Side-chain edits to a minibinder against ribosomal protein uL23

The target was uL23, a protein of the large ribosomal subunit, from Ectopseudomonas mendocina. Its site combined helices, strands and loops, offering nonpolar side chains and exposed backbone with charged residues around them.

Target sequence: MNQERVFKVLLGPHISEKATVLADKQGQFVFKVATDATKLEIKKAVESLFNVKVERVTTQNVLGKSKRTARGLGKRNDWKKAVISLQPGQDLDFTSSAE

Starting binder, a helical design of 82 residues: SRRYRRLARRVRREWRRRGPAAAVPYDDWDELVAARMRLYRLLRRLRDEGSEAAEREIVDLLGGMSEPGMQFNLEIAIKFLQ

Co-folded model of the target and the binder:
């Protein structure tokens, strides 16, 4: 899987109180991903970017919400939510930077 | 290889300077995808050409994000440059 696809697959963390509890309590991490991303692509992208082993990927399509535009209501694009379970003994830590 | 350390320092400094109230939310899918692809092109320029202009643009882009967005994208950028 090339670097451009990796950038398209993992778009950002999904931040919510529930997602924070999952990360802290169960080692499950929630990401926003491309709607055309497969579970295998998501697994490989996470493993490549963070040097971890992914045990399980679960996905859920999320319907885009309506938004107001100058011409009336428009609709935001749909997106996909991925819940990532890591193999035991592994963690994702975004606080270790190259300082 | 040390380039990513300077980038991380500059991004965090800029993010702190602007503050959370000025952060772009990137809650529109099209804007989020566009920002990601712009970051990819800038990282290629920085890696391949050593472009200071590309580095400044990355600092501007990431420094204008929310804290979780900045941290996530900075980790991706650091990994790319390693």
């Amino acid at each position: 899987m090339n670097q451009e696809r990796v950038f398209k697959v993992l778009l950002g963390p999904h931040i919510s109180e529930k997602a924070t509890v999952l990360a802290d309590k169960q080692g499950q991490f929630v990401f926003k991903v491309a709607t055309d991303a497969t579970k295998l692509e998501i697994k490989k992208a996470v493993e490549s970017l963070f040097n971890v082993k992914v045990e399980r990927v679960t996905t859920q399509n999320v319907l885009g919400k309506s938004k107001r535009t100058a011409r009336g209501l428009g609709k935001r694009n749909d997106w996909k939510k991925a819940v990532i379970s890591l193999q035991p003994g592994q963690d994702l830590d975004f606080t270790s930077s190259a300082e | 290889s040390r380039r990513y350390r300077r980038l991380a320092r500059r991004v965090r400094r800029e993010w702190r300077r602007r503050g959370p109230a000025a952060a772009v939310p990137y809650d529109d899918w099209d804007e989020l995808v566009a920002a990601r692809m712009r970051l990819y092109r800038l990282l290629r320029r920085l890696r391949d050409e050593g472009s200071e202009a590309a580095e400044r643009e990355i600092v501007d882009l990431l420094g204008g994000m929310s804290e979780p967005g900045m941290q996530f994208n900075l980790e991706i950028a650091i990994k790319f440059l390693q």

At the start, the binder's second helix lay against target Phe7 and Leu11, its fourth helix reached target Pro13, Phe31, Leu49 and Phe94, and its first helix met the target's C-terminal end. All structures and outcomes here were computed, and none was confirmed by experiment. Every edit was to the binder, and each variant was built from and compared with the best design so far.

Trial 1, Arg5Phe/Arg36Ile/Lys79Asn, was predicted to weaken binding greatly. Arg36, in the second helix, had hydrogen-bonded to the backbone of target Phe7, Leu10 and Leu11, which an isoleucine side chain cannot do. That loss was a plausible cause, but Arg5 had also touched target Ala98, and Lys79 target Leu49, and the variant could not be placed reliably on the target.

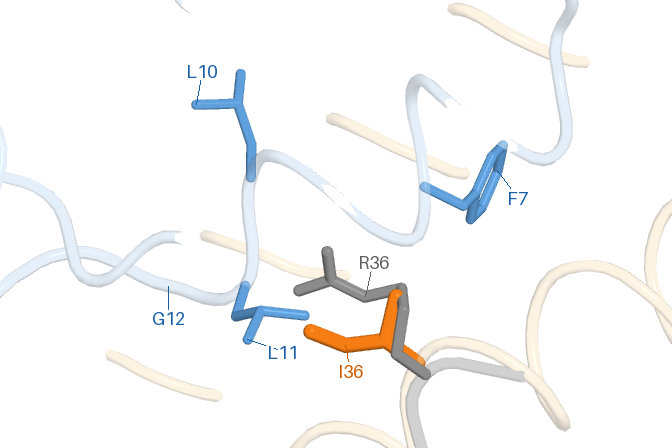
Arg36Ile laid onto the earlier pose, with the old side chain gray, the new one orange, and target Phe7, Leu10 and Leu11 blue. Only one of the repeated predictions is pictured each time, with dashes for its possible hydrogen bonds; the text follows the consensus of the predictions, so the two can differ.

Trial 2, Leu32Ala/Arg47Tyr/Lys79Glu, underperformed by a wide margin in silico. Leu32 had rested on target Leu11, Arg47 had grazed target Gln3, and Lys79 had lain against target Leu49. Lost nonpolar bulk or a more negative surface might have mattered, but without a dependable pose the cause stayed open.

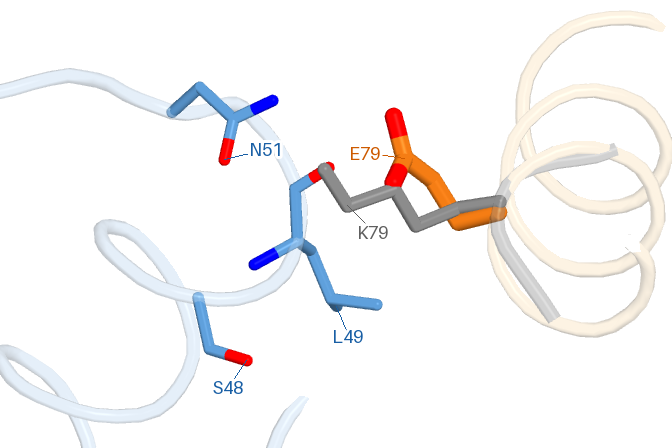
Lys79Glu laid onto the earlier pose, with target Ser48, Leu49 and Asn51.

With Arg36Leu/Tyr40Ala/Lys79Arg in trial 3, predicted affinity decreased sharply. Position 79 kept its charge, but leucine could not supply the backbone hydrogen bonds of Arg36, and alanine removed the ring that had covered target Gln3, Glu4 and Phe7. No trustworthy complex emerged, and either second-helix edit could have contributed.

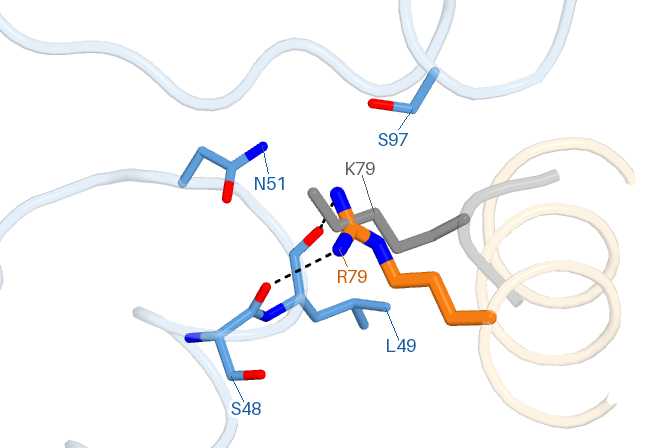
Lys79Arg with target Ser48, Leu49, Asn51 and Ser97.

Trial 4, Asp28Gln/Phe72Trp/Lys79Trp, left predicted affinity about the same. Phe72, in the fourth helix, had sat among target Leu10, Leu11, Gly12, Pro13, Phe31 and Phe94. Tryptophan kept these neighbors, reached target Leu49 and Phe50, and hydrogen-bonded to the backbone of target Leu11. Trp79 spread onto target Gln3, Val6 and Phe7, while position 28 made no lasting contact. The site seemed to have room for larger rings without rewarding them, and the edits were not kept.

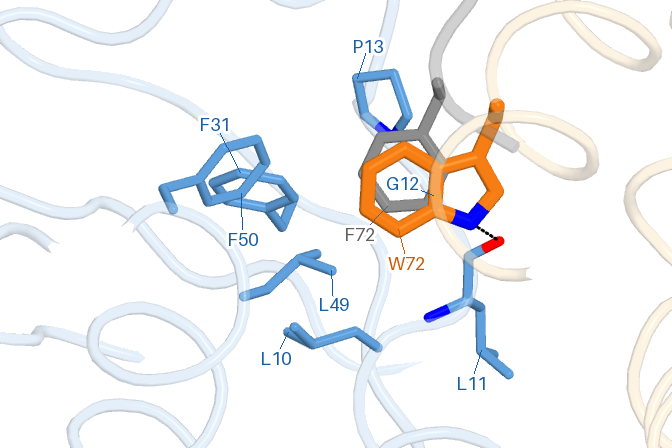
Phe72Trp with target Leu11, Pro13, Phe31, Leu49 and Phe50.

In trial 5, Tyr4His/Pro68Met/Phe72Asp was far inferior by the score. Aspartate put a small charged group where the Phe72 ring had filled a largely nonpolar pocket, and taking a charge out of water is costly. This was the likeliest explanation, although the pose was uncertain and the other edits also altered contact residues, Tyr4 on target Ala98 and Pro68 on target Ile15.

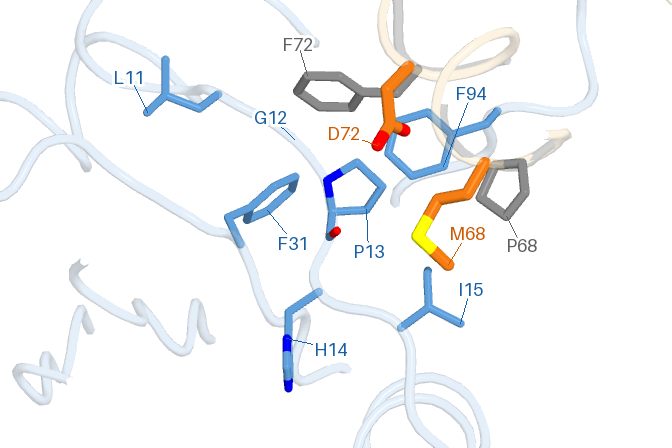
Phe72Asp and Pro68Met laid onto the earlier pose, with target Pro13, Ile15, Phe31 and Phe94.

The variant of trial 6, Arg5Ala/Arg36Lys/Lys79Arg, was predicted to bind about as tightly as the start. Lys36 retained the hydrogen bond to the backbone of target Leu10 but lost those to Phe7 and Leu11. Arg79 added one to the backbone of target Phe50, and Ala5 only brushed target Ala98. A long, positive donor therefore seemed adequate at position 36, though Arg79 may have offset a loss. The starting design stayed in place.

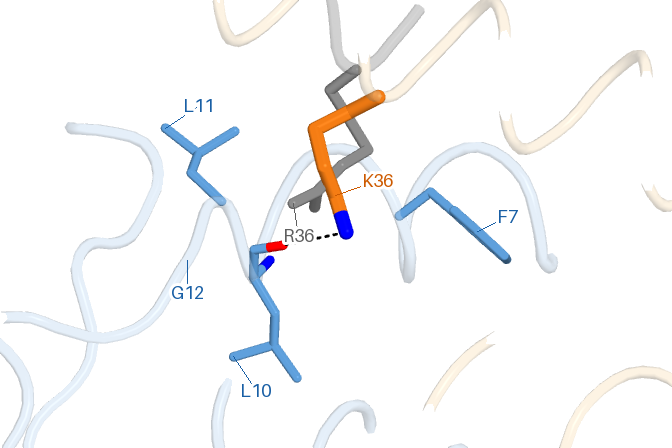
Arg36Lys with target Phe7, Leu10, Leu11 and Gly12.

Trial 7 introduced Arg36Tyr/Met37Val/Tyr40Arg, and the variant was predicted to bind much more weakly. All three positions had faced the target's N-terminal helix, with Met37 against target Glu4 and Lys8. A rigid tyrosine probably could not reproduce arginine's hold on the backbone, but there was no reliable pose, and the edits could not be separated.

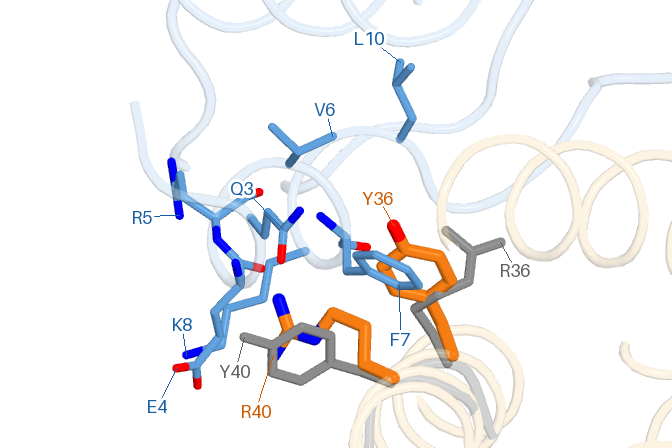
Arg36Tyr and Tyr40Arg laid onto the earlier pose, with target Glu4, Phe7, Lys8 and Leu10.

Tyr4Phe/Glu75Phe/Lys79Ala, in trial 8, performed much like the start in silico. Phe75 lay on target Phe50 and Phe94 just as glutamate had, Phe4 lost touch with target Ala98, and Ala79 scarcely reached target Leu49. A long side chain at position 79 thus looked dispensable in this combination. None of the edits was retained.

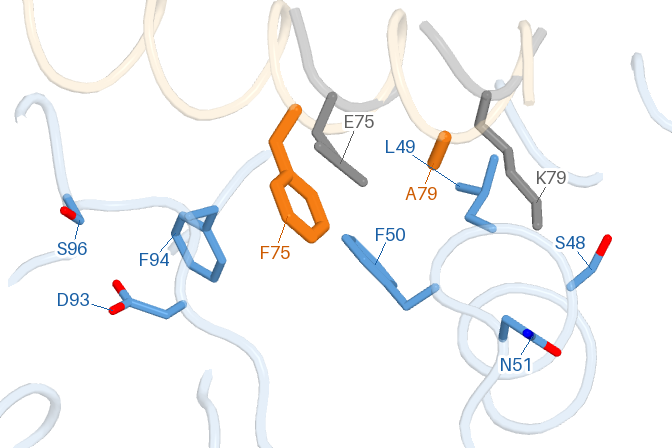
Glu75Phe and Lys79Ala with target Leu49, Phe50 and Phe94.

In trial 9, Tyr4Phe/Asp27Gly/Val33Glu made no clear difference to predicted affinity. Glycine removed the salt bridge from binder loop residue Asp27 to target Arg76, while Glu33 leaned on target Leu11 more fully than valine had. Salt bridges near solvent often contribute little, which may have been the case here. These edits were also set aside.

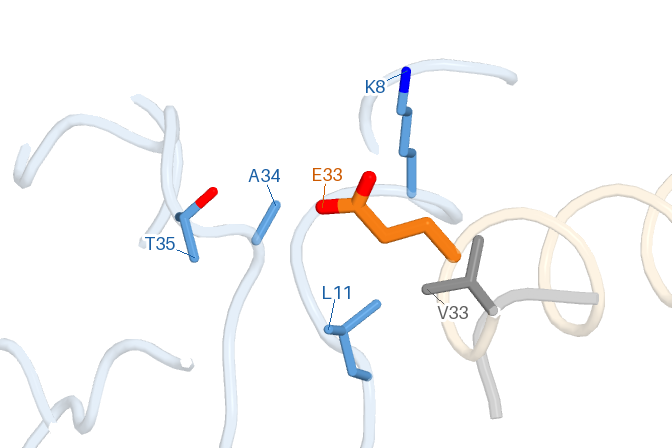
Val33Glu with target Lys8, Leu11, Ala34 and Thr35.

Trial 10, Arg5Leu/Arg12Gln/Tyr40Glu, came out level by the score. The first helix lost the packing of Arg5 on target Ala98 and the hydrogen bond from Arg12 to target Ser97. Glu40 brought a negative charge close to target Glu4, but binder Arg44 formed a salt bridge with that same glutamate, perhaps compensating. The start remained the best design so far.

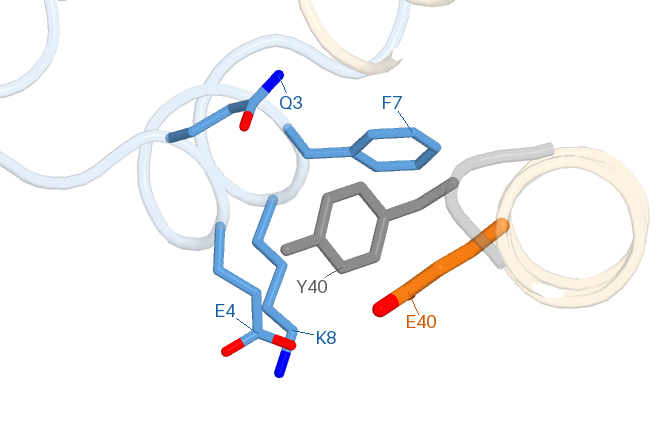
Tyr40Glu with target Gln3, Glu4, Phe7 and Lys8.

Val33Thr/Phe72Ser/Ile78Val, in trial 11, was predicted to weaken binding severely. Val33 and Ile78 had only skimmed target Leu11 and Ala98, respectively, so suspicion fell on the small, polar serine that replaced the Phe72 ring. No credible pose was obtained, but the result suggested that emptying the pocket was harmful even without adding a charge.

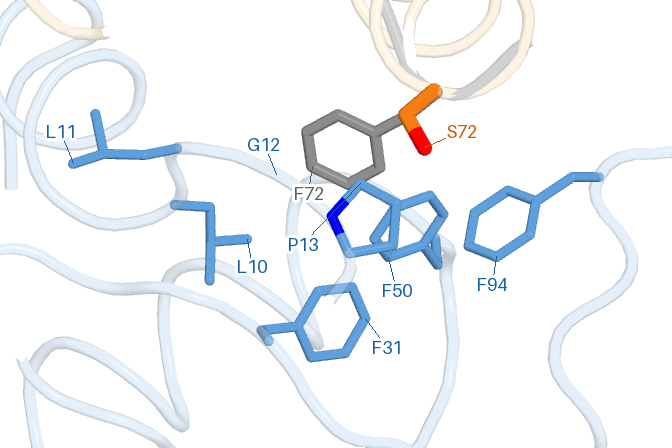
Phe72Ser laid onto the earlier pose, with target Leu10, Pro13, Phe31 and Phe94.

Trial 12, Trp29Ile/Leu74His, was predicted to strengthen binding greatly. At the start of the second helix, Trp29 had spanned target Leu11, Val33, Ala34, Asn77 and Trp79, whereas isoleucine touched just Leu11 and Trp79. Binder Tyr26 now settled against target Pro13 and Lys32 and hydrogen-bonded to the Pro13 backbone. Position 74 made no stable contact before or after, so a better fit around the smaller residue 29 was the likelier explanation, though that edit was not tested alone. Both edits were carried forward.

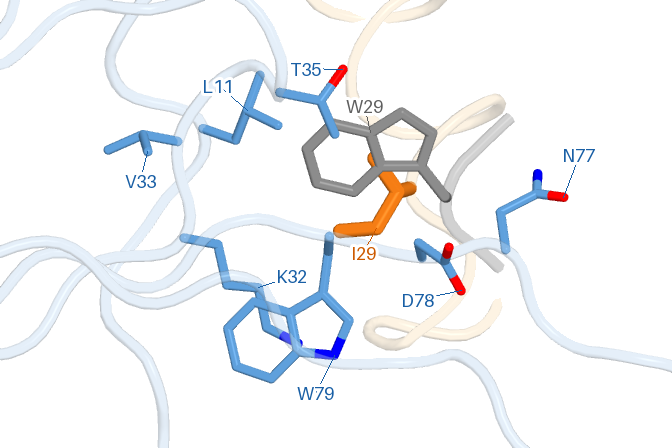
Trp29Ile with target Leu11, Lys32, Asn77 and Trp79.

With Tyr40Leu/Glu75Arg/Ile78Arg in trial 13, predicted affinity increased. Leu40 stayed on target Phe7 and traded target Gln3 and Glu4 for Lys8. Where Glu75 had touched target Phe94, arginine lay along target Leu49 and Phe50 and hydrogen-bonded to the backbone of target Asp93, a good match for its nonpolar stem and polar tip. Arg78 gave up isoleucine's contact with target Ser97 and only grazed Ser96 and Glu99. The binder also shifted and lost its Tyr26 contacts, so no single edit could take the credit. This became the best design so far.

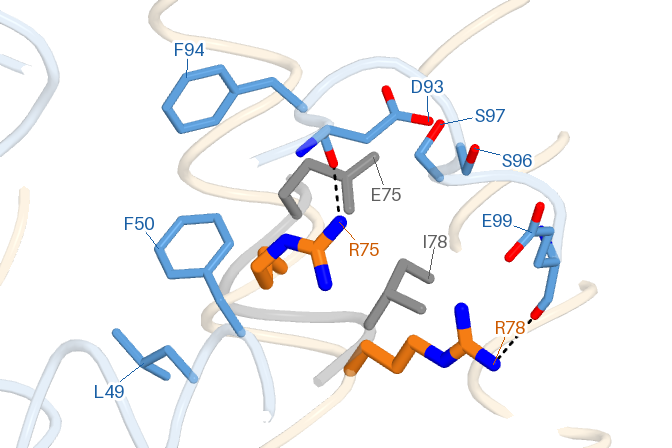
Glu75Arg and Ile78Arg with target Leu49, Phe50, Asp93 and Glu99.

Trial 14, Arg5Glu/Gly69Met/His74Leu, outperformed that design in silico. Glu5 came just within reach of target Glu99, and Met69 lightly touched target Leu11, Gly12 and Pro13, where neither position had held a contact before. Position 74, restored to leucine, stayed off the interface. These contacts did not explain the gain, though replacing glycine might have steadied the fourth helix. All three edits were kept.

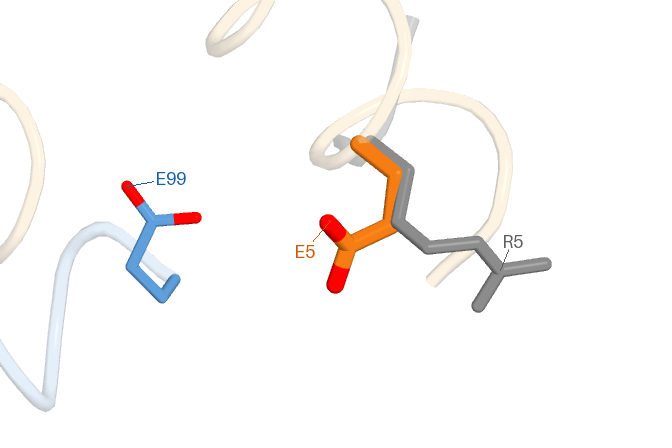
Arg5Glu with target Glu99.

In trial 15, the Ile29Gln/Phe72Met/Lys79Arg variant was predicted to bind more weakly. Gln29 stayed on target Trp79 and hydrogen-bonded to the backbone of target Val33, but lost the contacts Ile29 had by then with target Leu11 and Asn77. Met72 no longer reached target Phe50 or Phe94, and Arg79 added a hydrogen bond to target Ser48. The new polar contacts apparently did not repay the lost packing, and the edits were dropped.

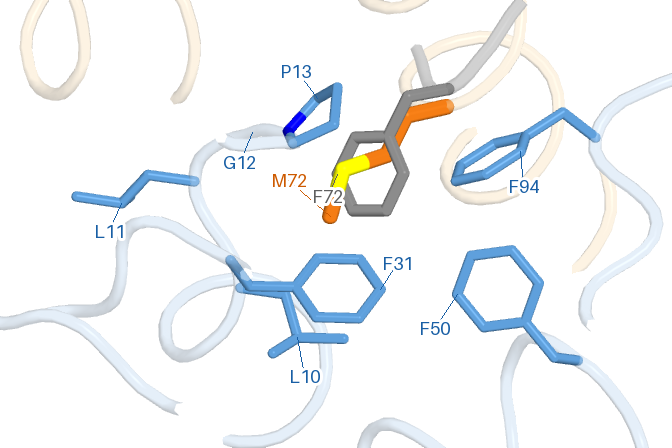
Phe72Met with target Pro13, Phe31, Phe50 and Phe94.

After Ala8Ser/Phe72Arg/Ile76Met in trial 16, predicted affinity decreased steeply. Ala8 had been clear of the target, while Ile76 had rested on target Phe7 and Leu49. The variant's placement was unreliable, but a positive charge in the Phe72 pocket seemed no more welcome than a negative one, and Met76 may have added to the cost.

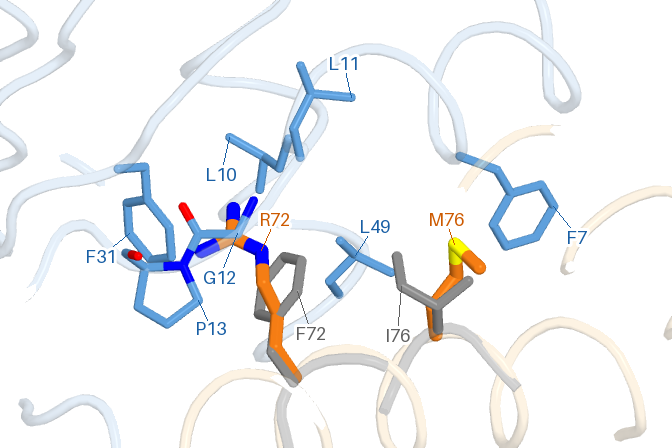
Phe72Arg and Ile76Met laid onto the earlier pose, with target Phe7, Pro13, Phe31 and Leu49.

Trial 17, Glu5Arg/Pro68Ala/Arg75Ile, left predicted affinity essentially unchanged. Ile75 gave up arginine's hydrogen bonds to target Ser97 and the backbone of target Leu49 and Asp93, but covered target Leu49, Phe50 and Phe94, so packing may have substituted for them. Ala68 still touched target Ile15, and Arg5 made no persistent contact. The edits were not adopted.

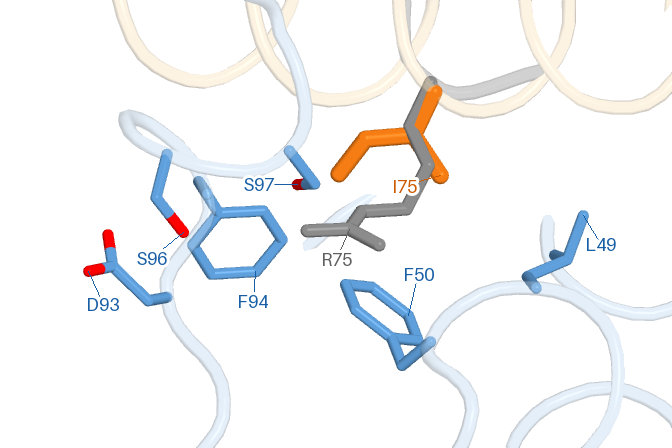
Arg75Ile with target Leu49, Phe50, Asp93 and Phe94.

The best design overall came from trial 14 and was predicted to bind far more tightly than the start, from which it differed by Arg5Glu/Trp29Ile/Tyr40Leu/Gly69Met/Glu75Arg/Ile78Arg.

Final sequence: SRRYERLARRVRREWRRRGPAAAVPYDDIDELVAARMRLLRLLRRLRDEGSEAAEREIVDLLGGMSEPMMQFNLRIARKFLQ

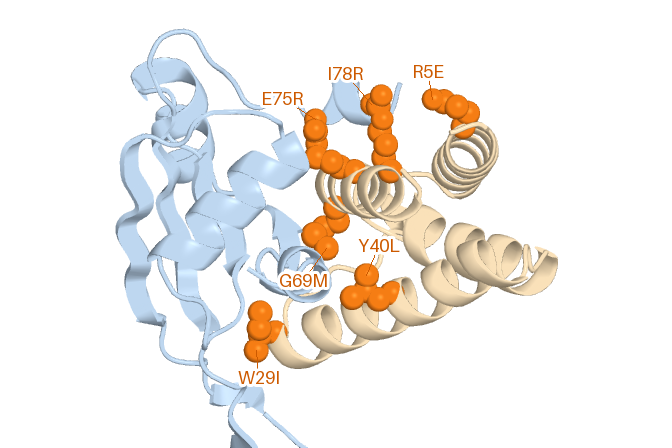
The whole final complex, with the target pale blue, the binder pale orange, and side chains that differ from the start as orange spheres.

For this target, the predictions favored two anchors. One was an aromatic ring at binder position 72, phenylalanine or tryptophan, in the pocket lined by target Leu10 to Pro13, Phe31, Phe50 and Phe94. The other was a long, positive donor at position 36, arginine or lysine, reaching the target backbone around Leu10. Around them, the best design set Ile29 against target Leu11 and Trp79 and gathered Leu40, Ile76 and Phe80 on target Phe7. Position 75 accepted arginine or isoleucine over target Leu49 and Phe50, while position 79 and the first helix tolerated varied side chains.

The predictions argued against small or charged residues at position 72 and against branched or aromatic ones at position 36. They also gave no reason to trade nonpolar packing at positions 29 and 72 for extra hydrogen bonds. Because edits always came in groups, each of these preferences remained an inference.